# Designing a nanobody against an orphan protein

Target, an orphan protein from a Gammaproteobacteria bacterium: MMSTLMIGLIPGELAAHQKKEAITRIIFNQRTSNIEIIHRFAIHDAEHASKKLFGTSFDILGNTFSQKHFADYVAKNFSLKNLSGDPLTISEVGFEIAGQYLWIYQETPLQADIKGFIIKNNALRDIWSDQVNLVNIERNKTVRSLIFKSSLDEQQLTF

Starting nanobody, numbered sequentially along the chain: QVQLQESGGGLVQAGGSLRLSCAASGSSGSFYAMGWYRQAPGKQRELVAVIKGQRIDYADSVKGRFTISRDNAKNTVYLQMDSLRPEDTAVYYCNAEIRENPGEDYWGQGTQVTVSS

Predicted complex (target, then binder):
Amino acid sequence: MMSTLMIGLIPGELAAHQKKEAITRIIFNQRTSNIEIIHRFAIHDAEHASKKLFGTSFDILGNTFSQKHFADYVAKNFSLKNLSGDPLTISEVGFEIAGQYLWIYQETPLQADIKGFIIKNNALRDIWSDQVNLVNIERNKTVRSLIFKSSLDEQQLTF
Amino acid sequence: QVQLQESGGGLVQAGGSLRLSCAASGSSGSFYAMGWYRQAPGKQRELVAVIKGQRIDYADSVKGRFTISRDNAKNTVYLQMDSLRPEDTAVYYCNAEIRENPGEDYWGQGTQVTVSS
Repeated sequence: MMSTLMIGLIPGELAAHQKKEAITRIIFNQRTSNIEIIHRFAIHDAEHASKKLFGTSFDILGNTFSQKHFADYVAKNFSLKNLSGDPLTISEVGFEIAGQYLWIYQETPLQADIKGFIIKNNALRDIWSDQVNLVNIERNKTVRSLIFKSSLDEQQLTF
Repeated sequence: QVQLQESGGGLVQAGGSLRLSCAASGSSGSFYAMGWYRQAPGKQRELVAVIKGQRIDYADSVKGRFTISRDNAKNTVYLQMDSLRPEDTAVYYCNAEIRENPGEDYWGQGTQVTVSS
């Protein structure tokens, strides 16, 4: 008697559970005179990465210390420079758990006449070869996107 | 739609105190930043205080006199204003940003604070 096992295909979208992906938004806020930087990581990915990088006692959902440590790691792997190559000074704003995500907040003062960025965004790409970091730059009601994957360490965007 | 409702304004003598409240409601996500701005007649609207993540920022003119706080369970931000001066007279506006739409500002209708000599 032959048993036929039907393996159902997971419906169409490859993004959330089959990819390692993080999103960073860079927003020009004229009211505050700041460039706001908002990083979003899936809690599941942040947890696995923290245990691999920092030790098995790390617990992203369980304590603020683990969240802060991961946020500091993200900050170390992110940089902005102007097109002349001068680094922008980025300040920590905070972090929080909301929904299924760890949110990490930074900012830098809005500079007159900034014409673009040189961006590094390498968090989790140091441990996972298939990690993809999407950066969305939101300025003057437009969105420009950069994708950090494979061996790309820095990318340039001109406005 | 995000809506902001201010309360607590009024007339007070110099040296007195007021507490402003701003309750936020709507179907939007959590608030990234909540704070207070003020505008005196003939002047530009200026920041008074903001909570953004773990960071609290105050205008220099109110440091030590005003205290901002937030109740996340109620989506409400408060401004405790002590040692009030006539120059604090203004319309006070609540402001919020949400994480899902950063750079988009939501504003209350404003509440008048008047400090008499």

All structures and effects on binding were predicted by computation, and none was measured experimentally.

## Design 1: Y32S

Y32S, in the binder's CDR1, was predicted to diminish binding sharply. The tyrosine had rested against target I38 and Y105, whereas the serine variant could not be placed reliably on the target. Serine was probably too small and polar to cover this hydrophobic surface.

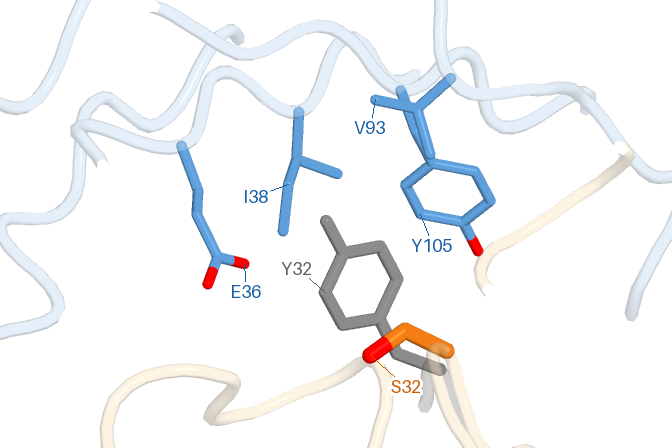
Y32S near target E36, I38, V93 and Y105, with the old side chain gray, the new one orange and target residues blue. Throughout, dashed lines are the polar contacts of just the one model drawn; the text goes by what most predictions agree on, which may be fewer bonds.

## Design 2: Y32P/G103S/D105E

Predicted binding diminished with Y32P/G103S/D105E. In the binder, P32 still met target Y105 but no longer I38, and E105 touched target R31 without the aspartate's salt bridge. Binder S103 gained contact with target N29. Either loss may have mattered, but the mutations were not separated.

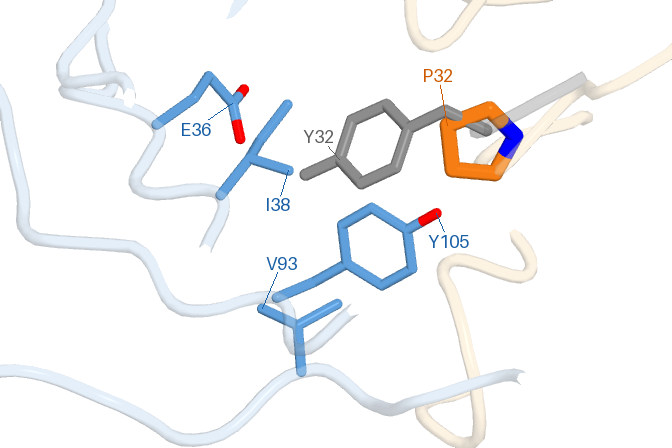
Y32P near target E36, I38, V93 and Y105.

## Design 3: G53V

G53V, in CDR2, was predicted to boost binding. Glycine had only grazed the target, while valine lay against target V93, G94 and Y105. Covering this nonpolar strand surface apparently outweighed the loss of binder K52's contact with target V93 and binder E100's hydrogen bond to target R25. This design became the parent sequence.

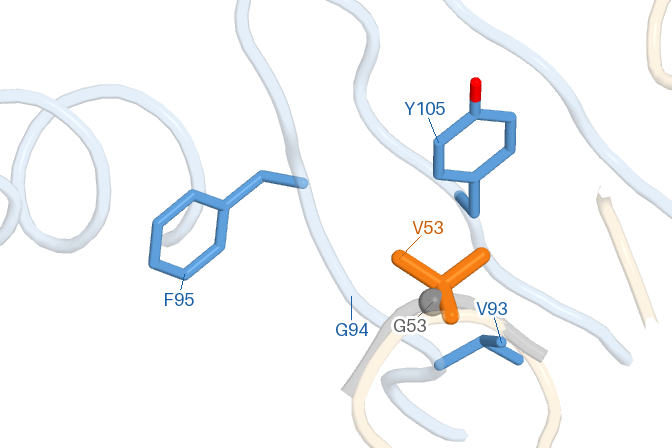
G53V near target V93, G94, F95 and Y105.

## Design 4: Q54W/R55K/G103V

Q54W/R55K/G103V greatly diminished predicted binding. No dependable complex emerged, so the new contacts were unknown. In the parent sequence, binder Q54 and R55 had formed backbone hydrogen bonds with target V93, and R55 had a salt bridge to target E107. Disturbing this strand pairing was one possible cause, although the CDR3 valine could also have contributed.

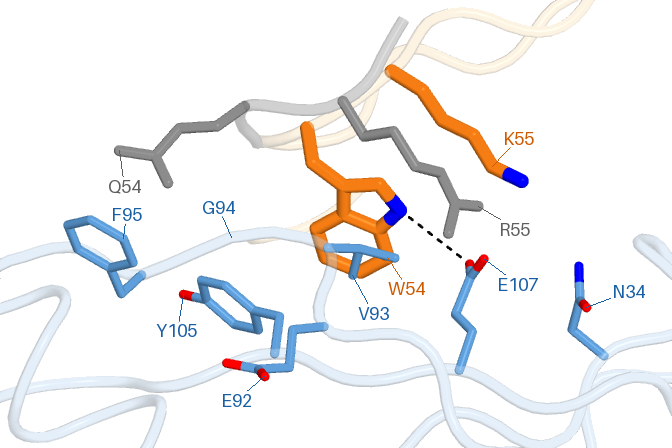
Q54W/R55K near target E92, V93, G94, F95 and E107.

## Design 5: F31I/I98M/P102L

The combination F31I/I98M/P102L was predicted to boost binding. Binder positions 31 and 98 had no persistent target contact before or after. In CDR3, L102 kept proline's contacts with target I27 and I38 and exchanged target R25 for E36, while binder Y32 and R99 gained hydrogen bonds. Leucine plausibly suited the two isoleucines, but its effect was not isolated. All three mutations entered the parent sequence.

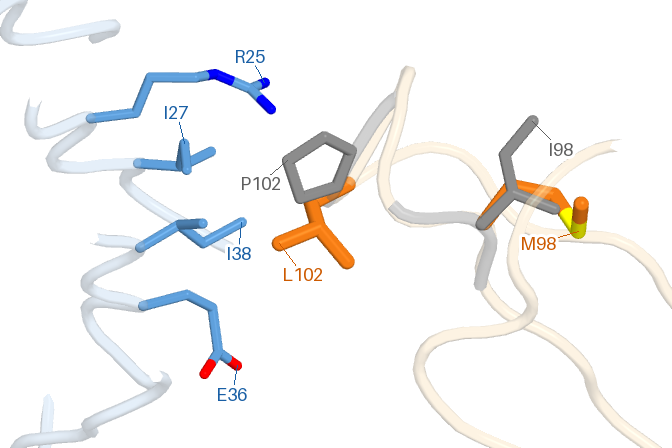
P102L/I98M near target R25, I27, E36 and I38.

## Design 6: R55Y

On its own, R55Y was predicted to diminish binding severely. The binder's arginine had hydrogen-bonded to the backbone of target E92 and V93 and formed a salt bridge with target E107. Tyrosine lay along target E92, V93 and G94 but made none of those bonds, suggesting that surface contact could not replace polar anchoring here.

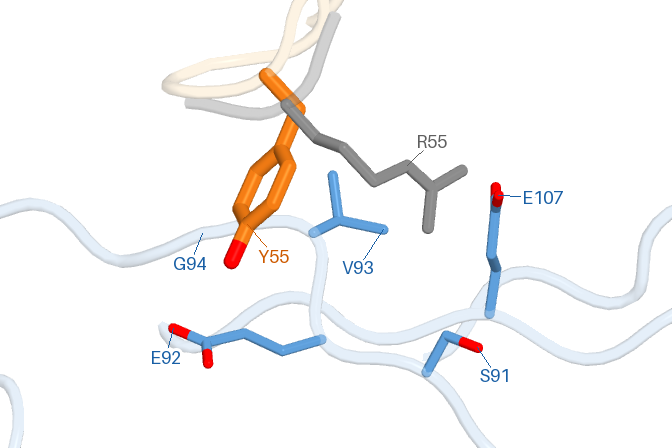
R55Y near target E92, V93, G94 and E107.

## Design 7: V53F/R99G/L102E

A large drop in predicted binding followed V53F/R99G/L102E. Binder F53 kept valine's contacts and added target E96. Glycine at binder position 99 retained a backbone hydrogen bond to target R25 but lost the salt bridge to target E96 and contact with target W103 and Y105. Binder E102 made no lasting contact, perhaps because its charge suited neither the target's isoleucines nor acidic E36.

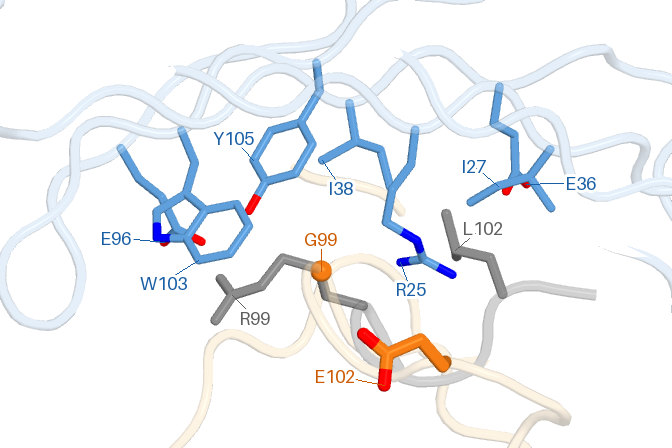
R99G/L102E near target I27, E36, I38, E96, W103 and Y105.

## Design 8: E97L

E97L, in CDR3, was predicted to diminish binding. Glutamate had made a hydrogen bond to target N29 and a salt bridge to target R31, whereas leucine only brushed target N29 and E36. A nonpolar side chain seemed poorly matched to this polar patch.

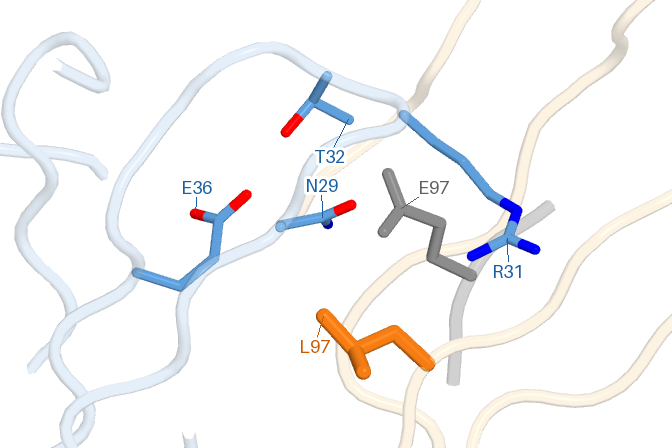
E97L near target N29, R31 and E36.

## Design 9: E100L

The model predicted diminished binding for E100L. Both side chains at this CDR3 position merely skimmed target R25, so direct contacts did not explain the result. The effect may have been indirect, since hydrogen bonds from binder Y32 to target E36 and from binder R99 to target Y105 disappeared.

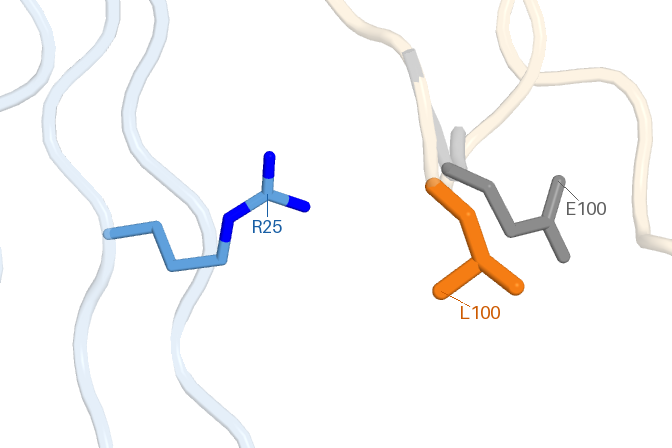
E100L near target R25.

## Design 10: S28T/A33S/E97R

Together, S28T/A33S/E97R boosted predicted binding. Neither CDR1 position contacted the target consistently, before or after. Binder R97 gave up glutamate's bonds to target N29 and R31 and formed a salt bridge with target E36, despite lying near the positive R31. Binder L102 also gained a backbone hydrogen bond to target N29. The patch apparently accommodated either charge, though arginine was not tested alone. All three mutations joined the parent sequence.

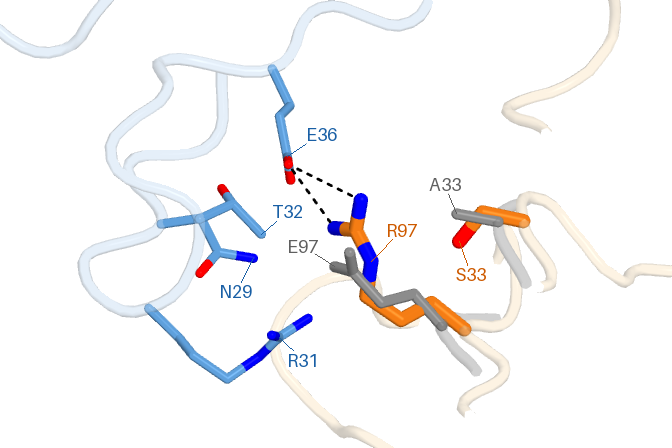
E97R/A33S near target N29, R31, T32 and E36.

## Design 11: K52R

K52R, in CDR2, was predicted to diminish binding markedly. Arginine preserved lysine's salt bridge to target E107 and added contact with target V93. However, binder Y32 and V53 lost contact with that valine, and binder Q54 with target G94. The larger guanidinium group may have crowded its neighbors.

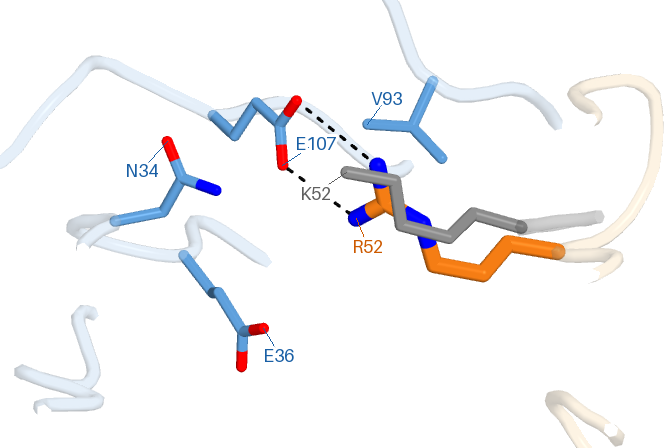
K52R near target N34, E36, V93 and E107.

## Design 12: R55I/R99V/G103N

Binding was expected to diminish greatly with R55I/R99V/G103N. Binder I55 kept only contact with target V93, and binder V99 only contact with target W103 and Y105. The salt bridges to target E107 and E96 vanished, along with both arginines' hydrogen bonds. A new hydrogen bond from binder N103 to target E138 evidently did not compensate.

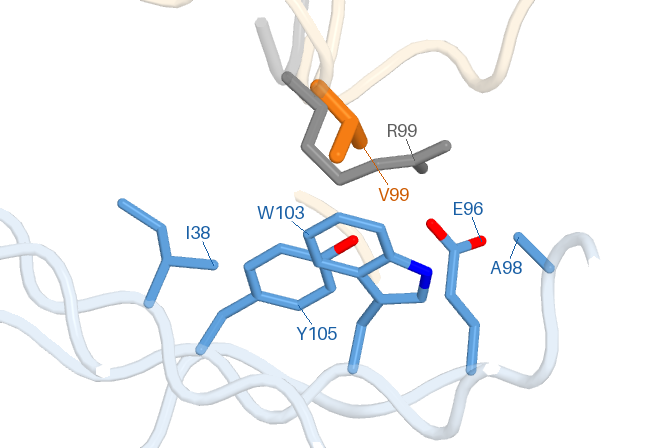
R99V near target E96, A98, W103 and Y105.

## Design 13: Q54V/R99P/G103T

Q54V/R99P/G103T was predicted to diminish binding steeply. The model settled on no trustworthy arrangement, leaving the cause uncertain. Binder Q54 had hydrogen-bonded to the backbone of target V93 and F95, and binder R99 had paired with target E96. Proline could not supply that charge, and both it and the threonine replacing glycine may have restricted CDR3.

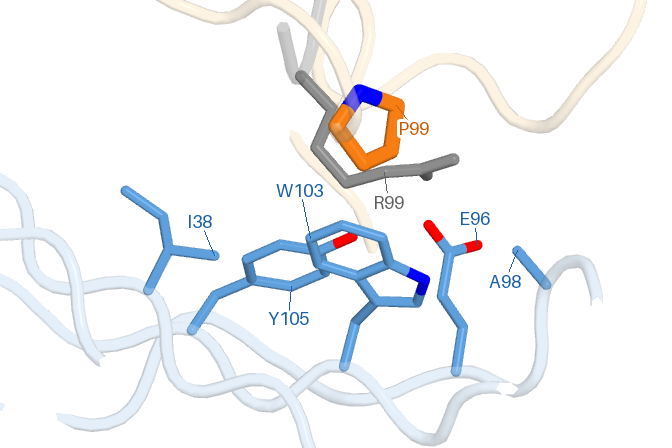
R99P near target E96, A98, W103 and Y105.

## Design 14: D57Q

With D57Q, in CDR2, predicted binding diminished. Glutamine removed a negative charge near target E107 and formed hydrogen bonds with target N34 and the backbone of target T32, so the local contacts did not account for the outcome. Losses elsewhere, including the hydrogen bond from binder Y37 to target R31, suggested a shift in the interface.

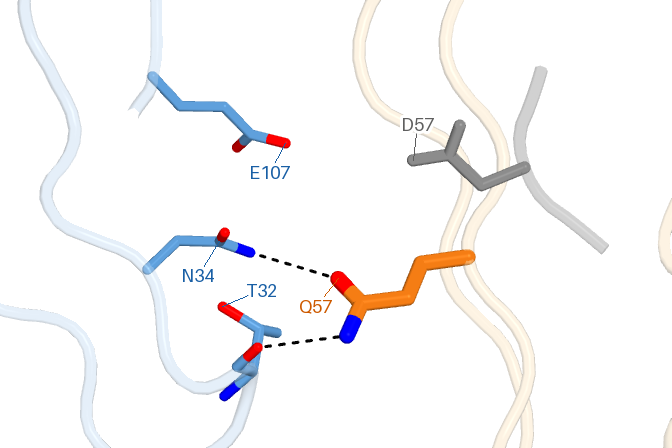
D57Q near target T32, N34 and E107.

## Design 15: G29S/M98G/L102I

G29S/M98G/L102I was predicted to diminish binding. Binder positions 29 and 98 remained without stable target contacts. Binder L102 had lain against target I27, E36 and I38 and hydrogen-bonded to target N29, but I102 met target E138 and V143 instead. Isoleucine's branching or the added flexibility of binder G98 could have redirected the loop.

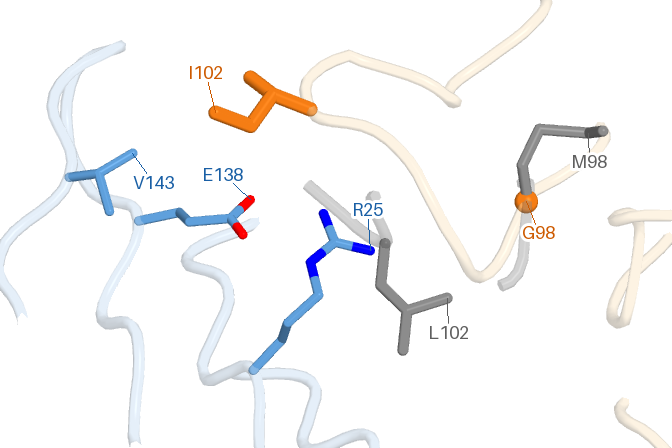
L102I/M98G with target R25, E138 and V143, the old binder overlaid on the new pose.

## Design 16: R97K/R99Q/G103V

Predicted binding diminished drastically with R97K/R99Q/G103V. The complex was too uncertain for contacts to be assigned. Binder R97 and R99 had formed salt bridges with target E36 and E96, respectively. Lysine kept the first charge, glutamine removed the second, and valine may have constrained the loop, but their effects could not be distinguished.

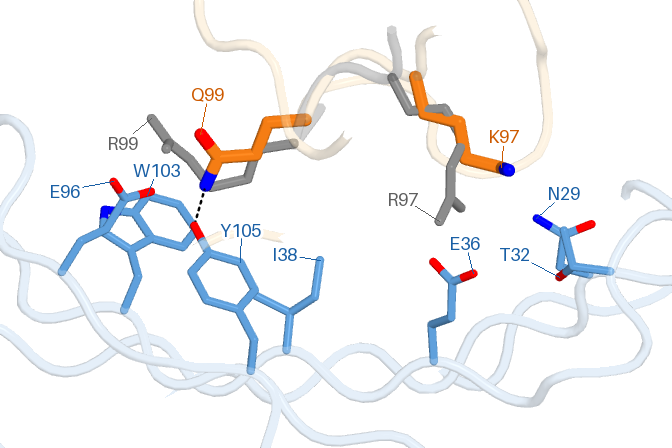
R99Q/R97K near target E36, E96, W103 and Y105.

## What the predictions favor

Design 10 was the best overall, carrying S28T/F31I/A33S/G53V/E97R/I98M/P102L. Its interface was modelled with confidence, and it was predicted to bind far better than the starting nanobody.

Final sequence: QVQLQESGGGLVQAGGSLRLSCAASGSTGSIYSMGWYRQAPGKQRELVAVIKVQRIDYADSVKGRFTISRDNAKNTVYLQMDSLRPEDTAVYYCNARMRENLGEDYWGQGTQVTVSS

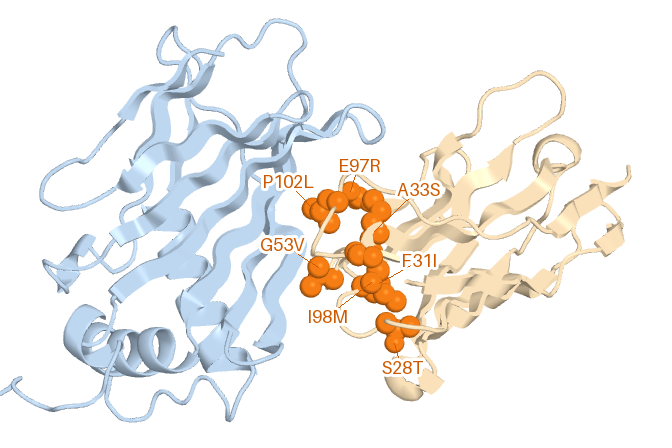
The final complex, with the target pale blue, the binder pale orange and side chains that differ from the start as orange spheres.

The predictions favored nonpolar coverage of the target's strands, anchored by backbone hydrogen bonds and salt bridges. In the binder, aromatic Y32 and small, hydrophobic V53 covered target V93 and Y105, while Q54 and R55 paired with the target strand from E92 to F95. Binder K52 and R55 supplied positive charge to target E107, and single substitutions at either were unfavorable.

In CDR3, the favored binder had R97 opposite target E36, R99 reaching target E96 across W103 and Y105, and L102 against target I27 and I38. Binder D105 and framework Y37 held target R31. Evidence for the CDR3 choices came mostly from combined mutations.

The predictions argued against shrinking binder Y32, placing leucine at binder positions 97 or 100, and assuming that K52R or D57Q would be harmless. Every design that replaced binder Q54, R99 or G103 also had diminished predicted binding, although none of these positions was changed alone.